The target was an Hpt domain-containing protein from Desulfobulbus sp.

Target sequence: MKGQTYRQTIRDHLASAYLLTEEKIDAVLPAFLDTLLAHMLRLEKNLADNDLEQLAKSGHVLKGALLNLGLHELADMAHAIEQCCATPATVPELPQQVSRLRTEIASFTRQAPRRTKQR

Starting nanobody (the binder), with each chain numbered sequentially: QVQLQESGGGLEQPGGSLRLSCATSGVFGSIDAIGWYRQAPGKQRELVATFLDPDIIIYADFVEGRFTISRDNAKNTVYLQMNGLRPEDTAVYYCHAPVLRPNSRHLEPYWGQGTQVTVSS

The two are predicted to dock like this:
């Protein structure tokens, strides 16, 4: 499963780069994944607002967060989003690029299901 | 021109306290990860404490609750409060931030010059 591979990559990175025990990784990982998801949601909001300047900035922030977790392939996807913001001919590609990145991030940031307010 | 400048080191007795400061300047975009490393004579540089994200902090095991990292974004400064100092904490302490420049695919590491902490035996 792709999400399982991403989680293992993060754990290996945190252990090797910061010399953390499995216990410390377990303690910080949920908050880290929640924060990463918050960065992703901010990116999506900026896309929905058609704010290319803020979209590029939030893409940059998300890229940095992904690199700090050792998720280089996902950081490349965030980088491509930044480049699309700077290249008018590619702006129509942004919804699909953002959706693809969200799908990858969602595969390993799963949280308890949100309560639906309606049936 | 990202610059990191440490201060607050000095000589202390066992059980004493020091507060280190790392002033940052020339920062572009976000700095999500910034923290403290140390290097004692004859040893490799090692992590002490770092922000990995503005709200996520990692401490090395040897810290054992004695040190606290914090940041003041208004002053562009990261702190390390060091309590319960021990002789084995004697080292040069460095501030480090991997910075992502616009259009880069890679984090670029920046280091301060270091501040000496000496705990008498």
């Amino acid at each position: 499963m792709k999400g399982q591979t991403y989680r293992q990559t993060i754990r290996d990175h945190l252990a090797s780069a910061y010399l953390l025990t499995e216990e410390k990784i377990d303690a910080v990982l949920p908050a880290f994944l929640d924060t990463l998801l918050a960065h992703m949601l901010r990116l999506e909001k900026n896309l929905a607002d058609n704010d290319l300047e803020q979209l590029a900035k939030s893409g940059h922030v998300l890229k940095g967060a992904l690199l700090n977790l050792g998720l280089h392939e996902l950081a490349d996807m965030a980088h491509a989003i930044e480049q699309c913001c700077a290249t008018p001919a590619t702006v129509p590609e942004l919804p699909q690029q953002v959706s693809r990145l969200r799908t990858e991030i969602a595969s390993f940031t799963r949280q308890a299901p949100r309560r639906t307010k309606q049936r | 021109q990202v610059q990191l400048q440490e201060s607050g080191g000095g000589l202390e007795q066992p059980g004493g306290s020091l507060r280190l400061s790392c002033a940052t300047s020339g920062v572009f975009g976000s700095i999500d990860a910034i923290g403290w490393y140390r290097q004692a004579p004859g040893k490799q540089r090692e992590l002490v404490a770092t922000f990995l994200d503005p709200d996520i902090i990692i401490y090395a095991d040897f810290v054992e609750g004695r040190f606290t990292i914090s940041r003041d974004n208004a002053k562009n400064t990261v702190y390390l409060q060091m309590n319960g100092l021990r002789p084995e904490d004697t080292a040069v302490y460095y501030c480090h931030a991997p910075v992502l420049r616009p259009n880069s695919r890679h984090l670029e590491p920046y280091w301060g010059q270091g501040t000496q902490v000496t705990v008498s035996s």

All structures and effects described here were predicted by computation and have not been tested experimentally.

## Variant 1

The first swap was Y to W at position 59 in CDR2, whose backbone hydrogen-bonded to target K24. Predicted binding was essentially unchanged. W59 kept this bond, which requires no particular side chain. Binder D53 lost its hydrogen bond to target H39, apparently at little cost.

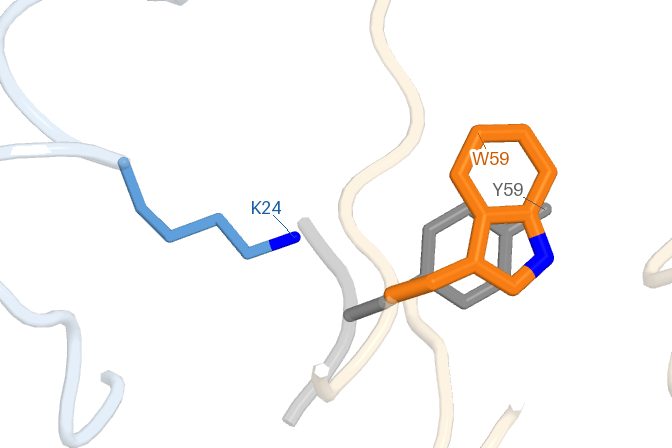
Y to W at position 59 near target K24, with old side chains gray, new ones orange and target residues blue. Throughout, dashed lines are the polar contacts of just the one model drawn; a bond that most other predictions lack is treated as absent in the text.

## Variant 2

The swaps were S to V at position 30 (CDR1), N to P at 103 and L to N at 107 (both CDR3). S30 and N103 had only grazed the target, whereas L107 packed against target L67. Binding was predicted to stay similar. The nanobody shifted, and V30 and N107 made no stable contact. New packing of P103 on target H72 and framework Y37 on target Y18 may have compensated.

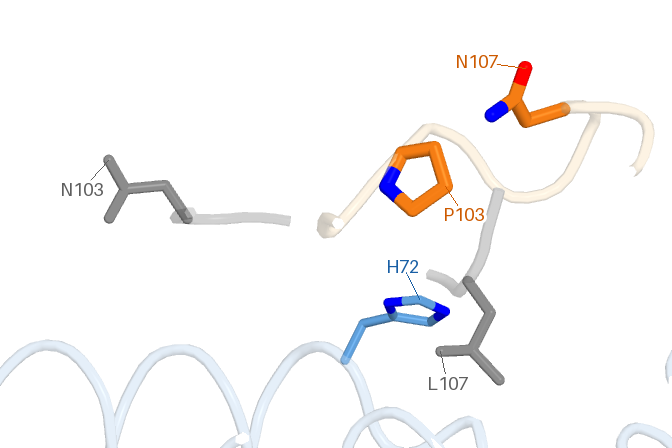
N to P at 103 and L to N at 107 near target H72, with the parent superimposed on the new pose.

## Variant 3

The swap I to F at position 56 replaced a CDR2 residue resting on target A31 and F32. It left predicted binding about level. The larger ring kept this hydrophobic packing and reached target V28, without evident benefit.

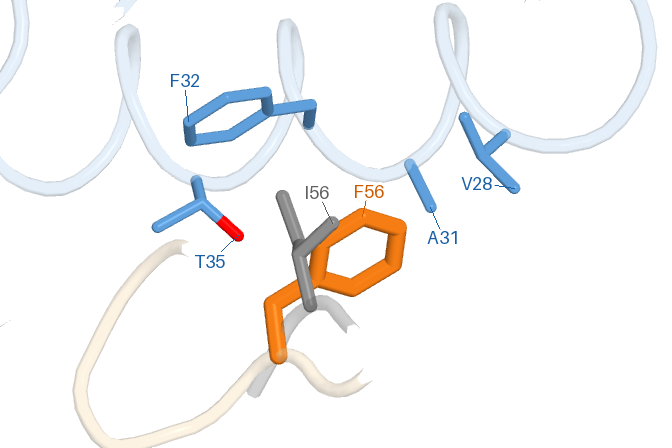
I to F at 56, with target V28, A31, F32 and T35.

## Variant 4

R to W at position 105 altered a CDR3 residue that formed a salt bridge with target D76 and lay against H79. The swap was predicted to weaken binding. Tryptophan packed on both residues but carried no charge, suggesting that packing could not replace the salt bridge.

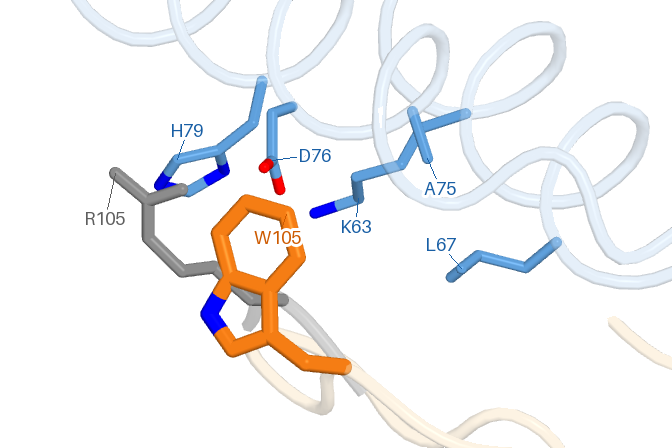
R to W at 105, with target residues including D76 and H79.

## Variant 5

This variant combined A to Y at position 33, T to V at 50 and L to Y at 100. On the target, A33 had brushed N68 and T50 had packed on Y18, while L100 had contacted H60, K63 and L67 and hydrogen-bonded to H60 through its backbone. Weaker binding was predicted.

Y33 packed on target N68, but V50 largely withdrew from Y18 and Y100 lost H60. Binder S104 also lost its backbone bond to target K63. A loosened CDR3 may have contributed, though no swap was isolated.

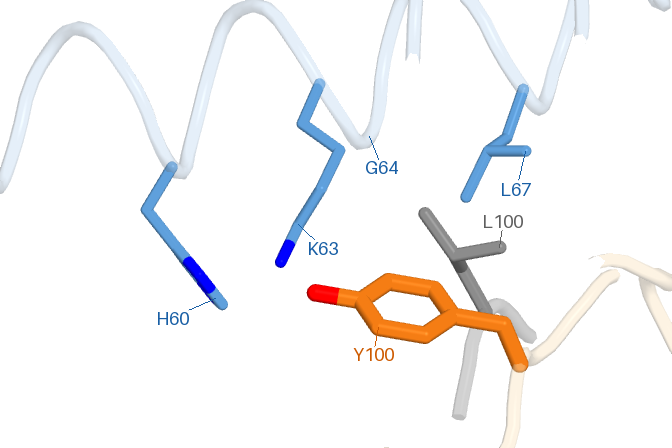
L to Y at 100 near target H60, K63, G64 and L67, with the parent superimposed on the new pose.

## Variant 6

The swaps were D to H at position 32, L to Y at 52 and L to H at 100. D32 had skimmed the target helix spanning V61 to N68, L52 had packed on target Y18, F32 and N68, and L100 on H60, K63 and L67. Little change in binding was predicted. H32 settled against target V61 and G64, Y52 lost N68, and H100 retained the leucine's packing partners. Gains and losses may have balanced.

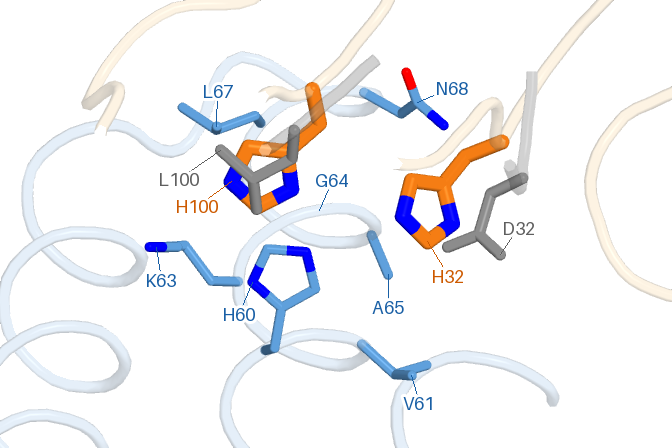
L to H at 100 and D to H at 32, with target residues including H60, V61, K63, G64 and L67.

## Variant 7

L to H at position 100 was next combined with D to N at 32 and I to S at 56. The parent residues lay, respectively, on the target's H60/K63/L67 patch, loosely beside N68, and on A31 and F32. The combination was predicted to weaken binding.

N32 remained peripheral, S56 lost target A31, and H100 held only L67. Since H100 had been tolerated before, the accompanying swaps probably mattered, perhaps through serine's poorer hydrophobic coverage.

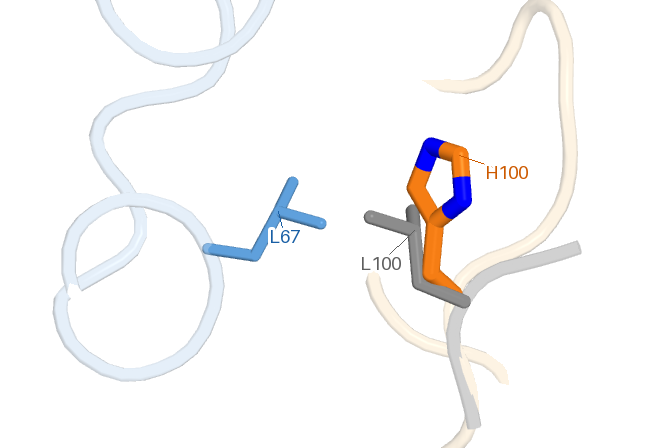
L to H at 100 near target L67, with the parent superimposed on the new pose.

## Variant 8

CDR3 received L to W at position 100, S to E at 104 and R to N at 105. The original residues had bonded to target H60, K63 and D76, respectively. Predicted binding weakened. W100 packed only on target L67, and neither E104 nor N105 kept a lasting contact. Loss of the loop's polar anchors was a plausible cause.

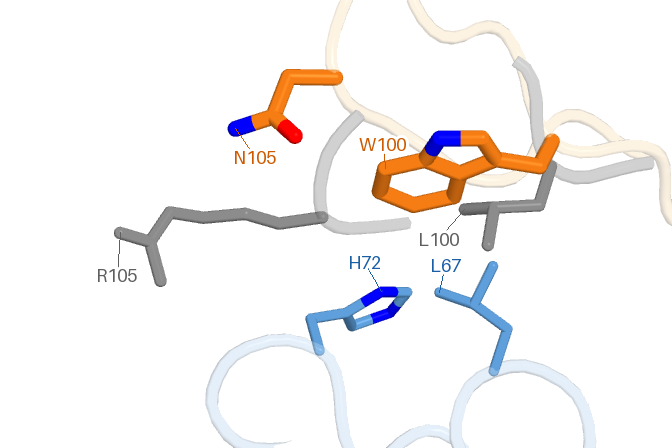
L to W at 100 and R to N at 105 near target L67 and H72, with the parent superimposed on the new pose.

## Variant 9

The swaps were S to T at position 30, R to Y at 101 and H to G at 106, where the old residues lightly touched target V61, H60 and L67, respectively. This variant was predicted to strengthen binding and became the parent sequence. T30 hydrogen-bonded to target H60, while Y101 and G106 stayed marginal. The new bond offered a likely explanation, although the swaps were not separated.

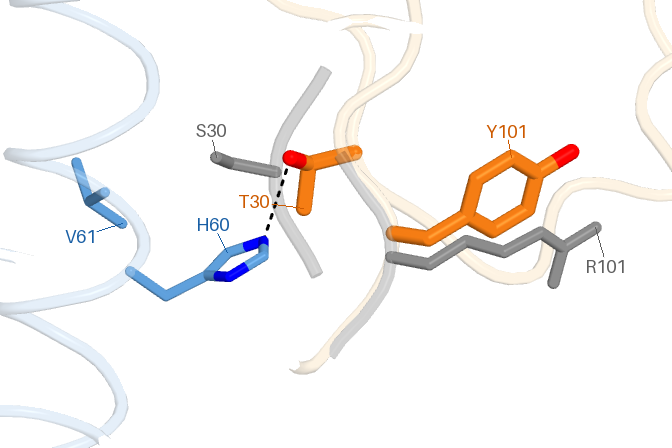
S to T at 30 and R to Y at 101, with target H60 and V61.

## Variant 10

The new parent received L to Q at position 100, S to G at 104 and L to V at 107. In it, L100 packed on target H60 and K63, the S104 backbone bonded to K63 and H79, and L107 packed on L67 and N68. The swaps were predicted to weaken binding greatly.

Q100 lost target H60, V107 lost N68, and G104 lost the backbone bonds. The unchanged binder R105 also released target D76 and H79, suggesting that the loop had been displaced, perhaps aided by glycine's flexibility.

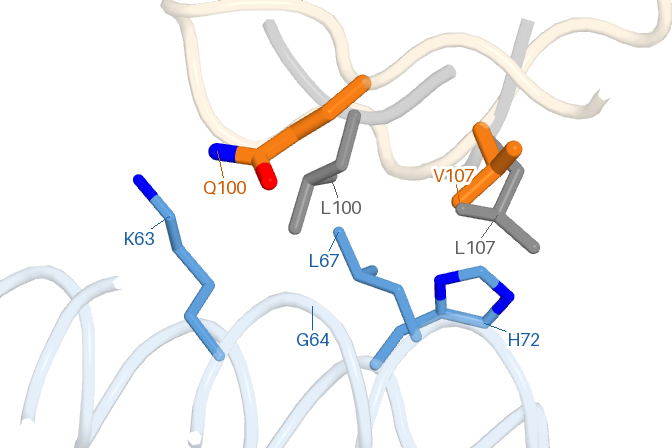
L to Q at 100 and L to V at 107 near target K63, G64, L67 and H72, with the parent superimposed on the new pose.

## Variant 11

L to I at position 52 changed a CDR2 residue seated against target Y18 and F32. Stronger binding was predicted, and the swap was carried forward. I52 additionally reached target N68, while binder L47 and T50 regained packing on Y18. Isoleucine's branching near the backbone probably fitted this aromatic surface better.

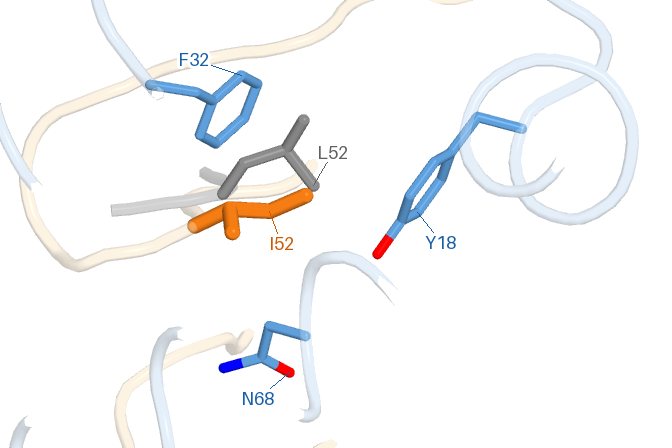
L to I at 52, with target Y18, F32 and N68.

## Variant 12

The swap D to T at position 32 replaced a CDR1 residue in faint contact with target G64, A65 and N68. It was predicted to strengthen binding and joined the parent sequence. T32 hydrogen-bonded to N68 through both backbone and side chain. Its short, neutral side chain probably placed a hydroxyl well for that amide.

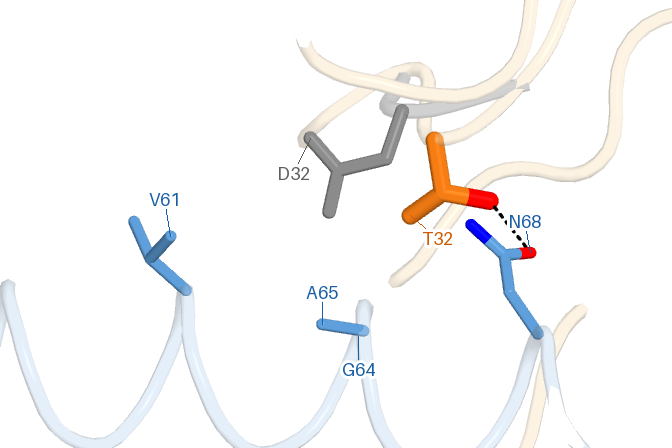
D to T at 32, with target V61, G64, A65 and N68.

## Variant 13

P to R at position 102 altered a CDR3 residue at the edge of target H60. Predicted binding hardly moved. R102 approached target E82 but formed no salt bridge, consistent with the lack of gain.

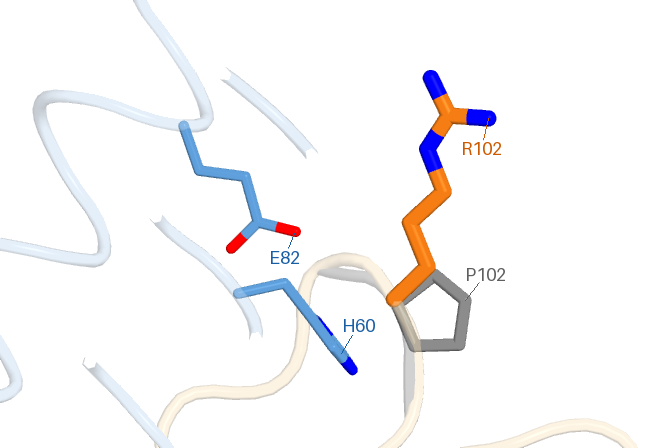
P to R at 102, with target H60 and E82.

## Variant 14

P to R at position 102 was joined by T to N at 32 and A to N at 33. T32 had bonded to target N68, A33 had grazed it, and P102 had grazed H60. Much weaker binding was predicted.

The pose shifted. N33 bonded to target N68 and packed on Y18, but N32 and R102 lacked stable contacts, and binder T30 lost H60. Because R102 alone had been neutral, the CDR1 swaps were the likelier cause.

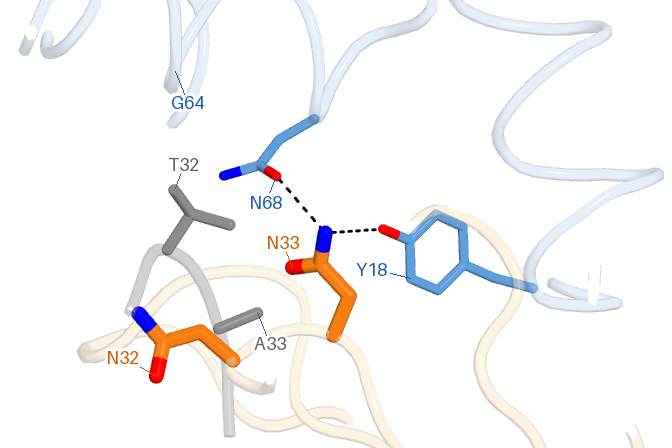
A to N at 33 and T to N at 32, with target Y18, G64 and N68.

## Variant 15

Y to W at position 59, whose backbone still bonded to target K24, was applied to the current parent. No appreciable change in binding was predicted. The bond persisted, again suggesting that this side chain mattered little.

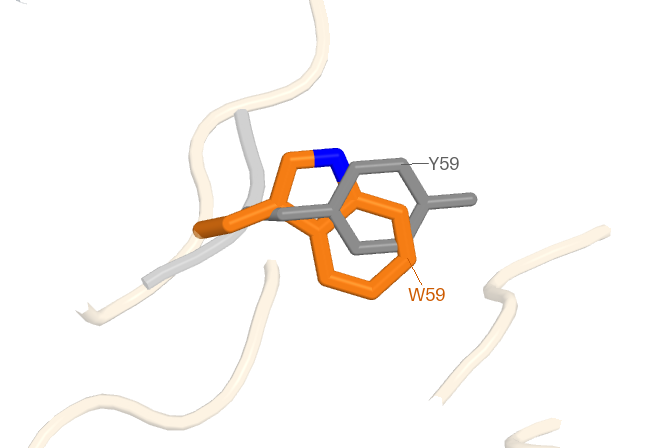
Y to W at 59, with no target residue close enough to be drawn.

## Variant 16

The swaps were F to D at position 28, P to G at 54 and P to R at 102. F28 had no stable target contact, P54 packed on target T35, and P102 brushed H60. Together they were predicted to strengthen binding and were retained.

Neither D28 nor G54 engaged the target steadily, but the R102 backbone bonded to target K63. Binder T30 and D53 gained packing on target H60 and A65, respectively. Replacing prolines may have let the loops settle, but R102 had not helped alone and individual contributions remained unresolved.

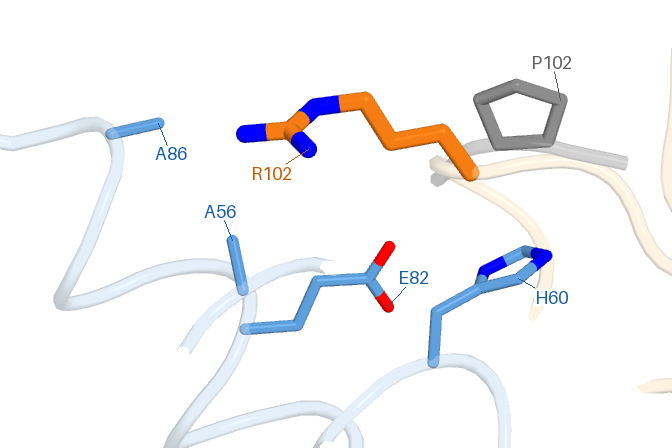
P to R at 102, with target A56, H60, E82 and A86.

## Preferences of the target

Variant 16 was the best overall and was predicted to bind much more strongly than the starting nanobody.

Final sequence: QVQLQESGGGLEQPGGSLRLSCATSGVDGTITAIGWYRQAPGKQRELVATFIDGDIIIYADFVEGRFTISRDNAKNTVYLQMNGLRPEDTAVYYCHAPVLYRNSRGLEPYWGQGTQVTVSS

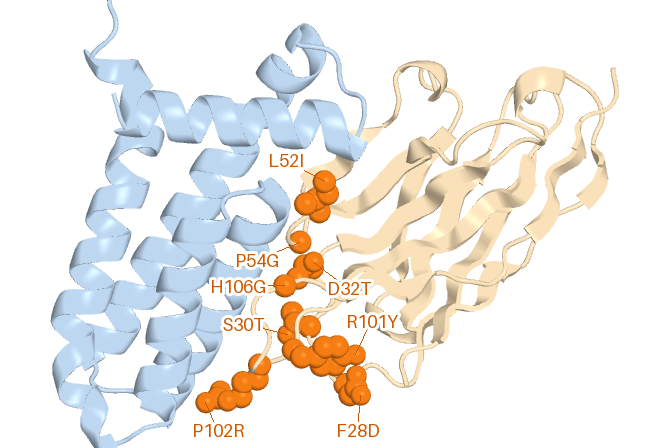
The final complex, with the target pale blue, the binder pale orange and side chains differing from the start as orange spheres.

The predictions favored hydrophobic side chains over target Y18, L20, A31 and F32, supplied by binder L47, I56, I58 and I52, where isoleucine outperformed leucine. In CDR1 they favored small hydroxyl residues, with T32 bonding to target N68 and, less certainly, T30 to H60. Binder D53 and D61 paired with target H39 and K24, although the H39 bond appeared dispensable.

In CDR3, the favored designs kept L100 and L107 against target H60, K63 and L67, backbone bonds from positions 102 and 104 to K63, and a positive charge at 105 opposite D76. The predictions argued against removing that charge, or combining swaps that dislodged CDR3 or the CDR1 threonines. Larger aromatics at binder positions 56 and 59 offered no predicted advantage.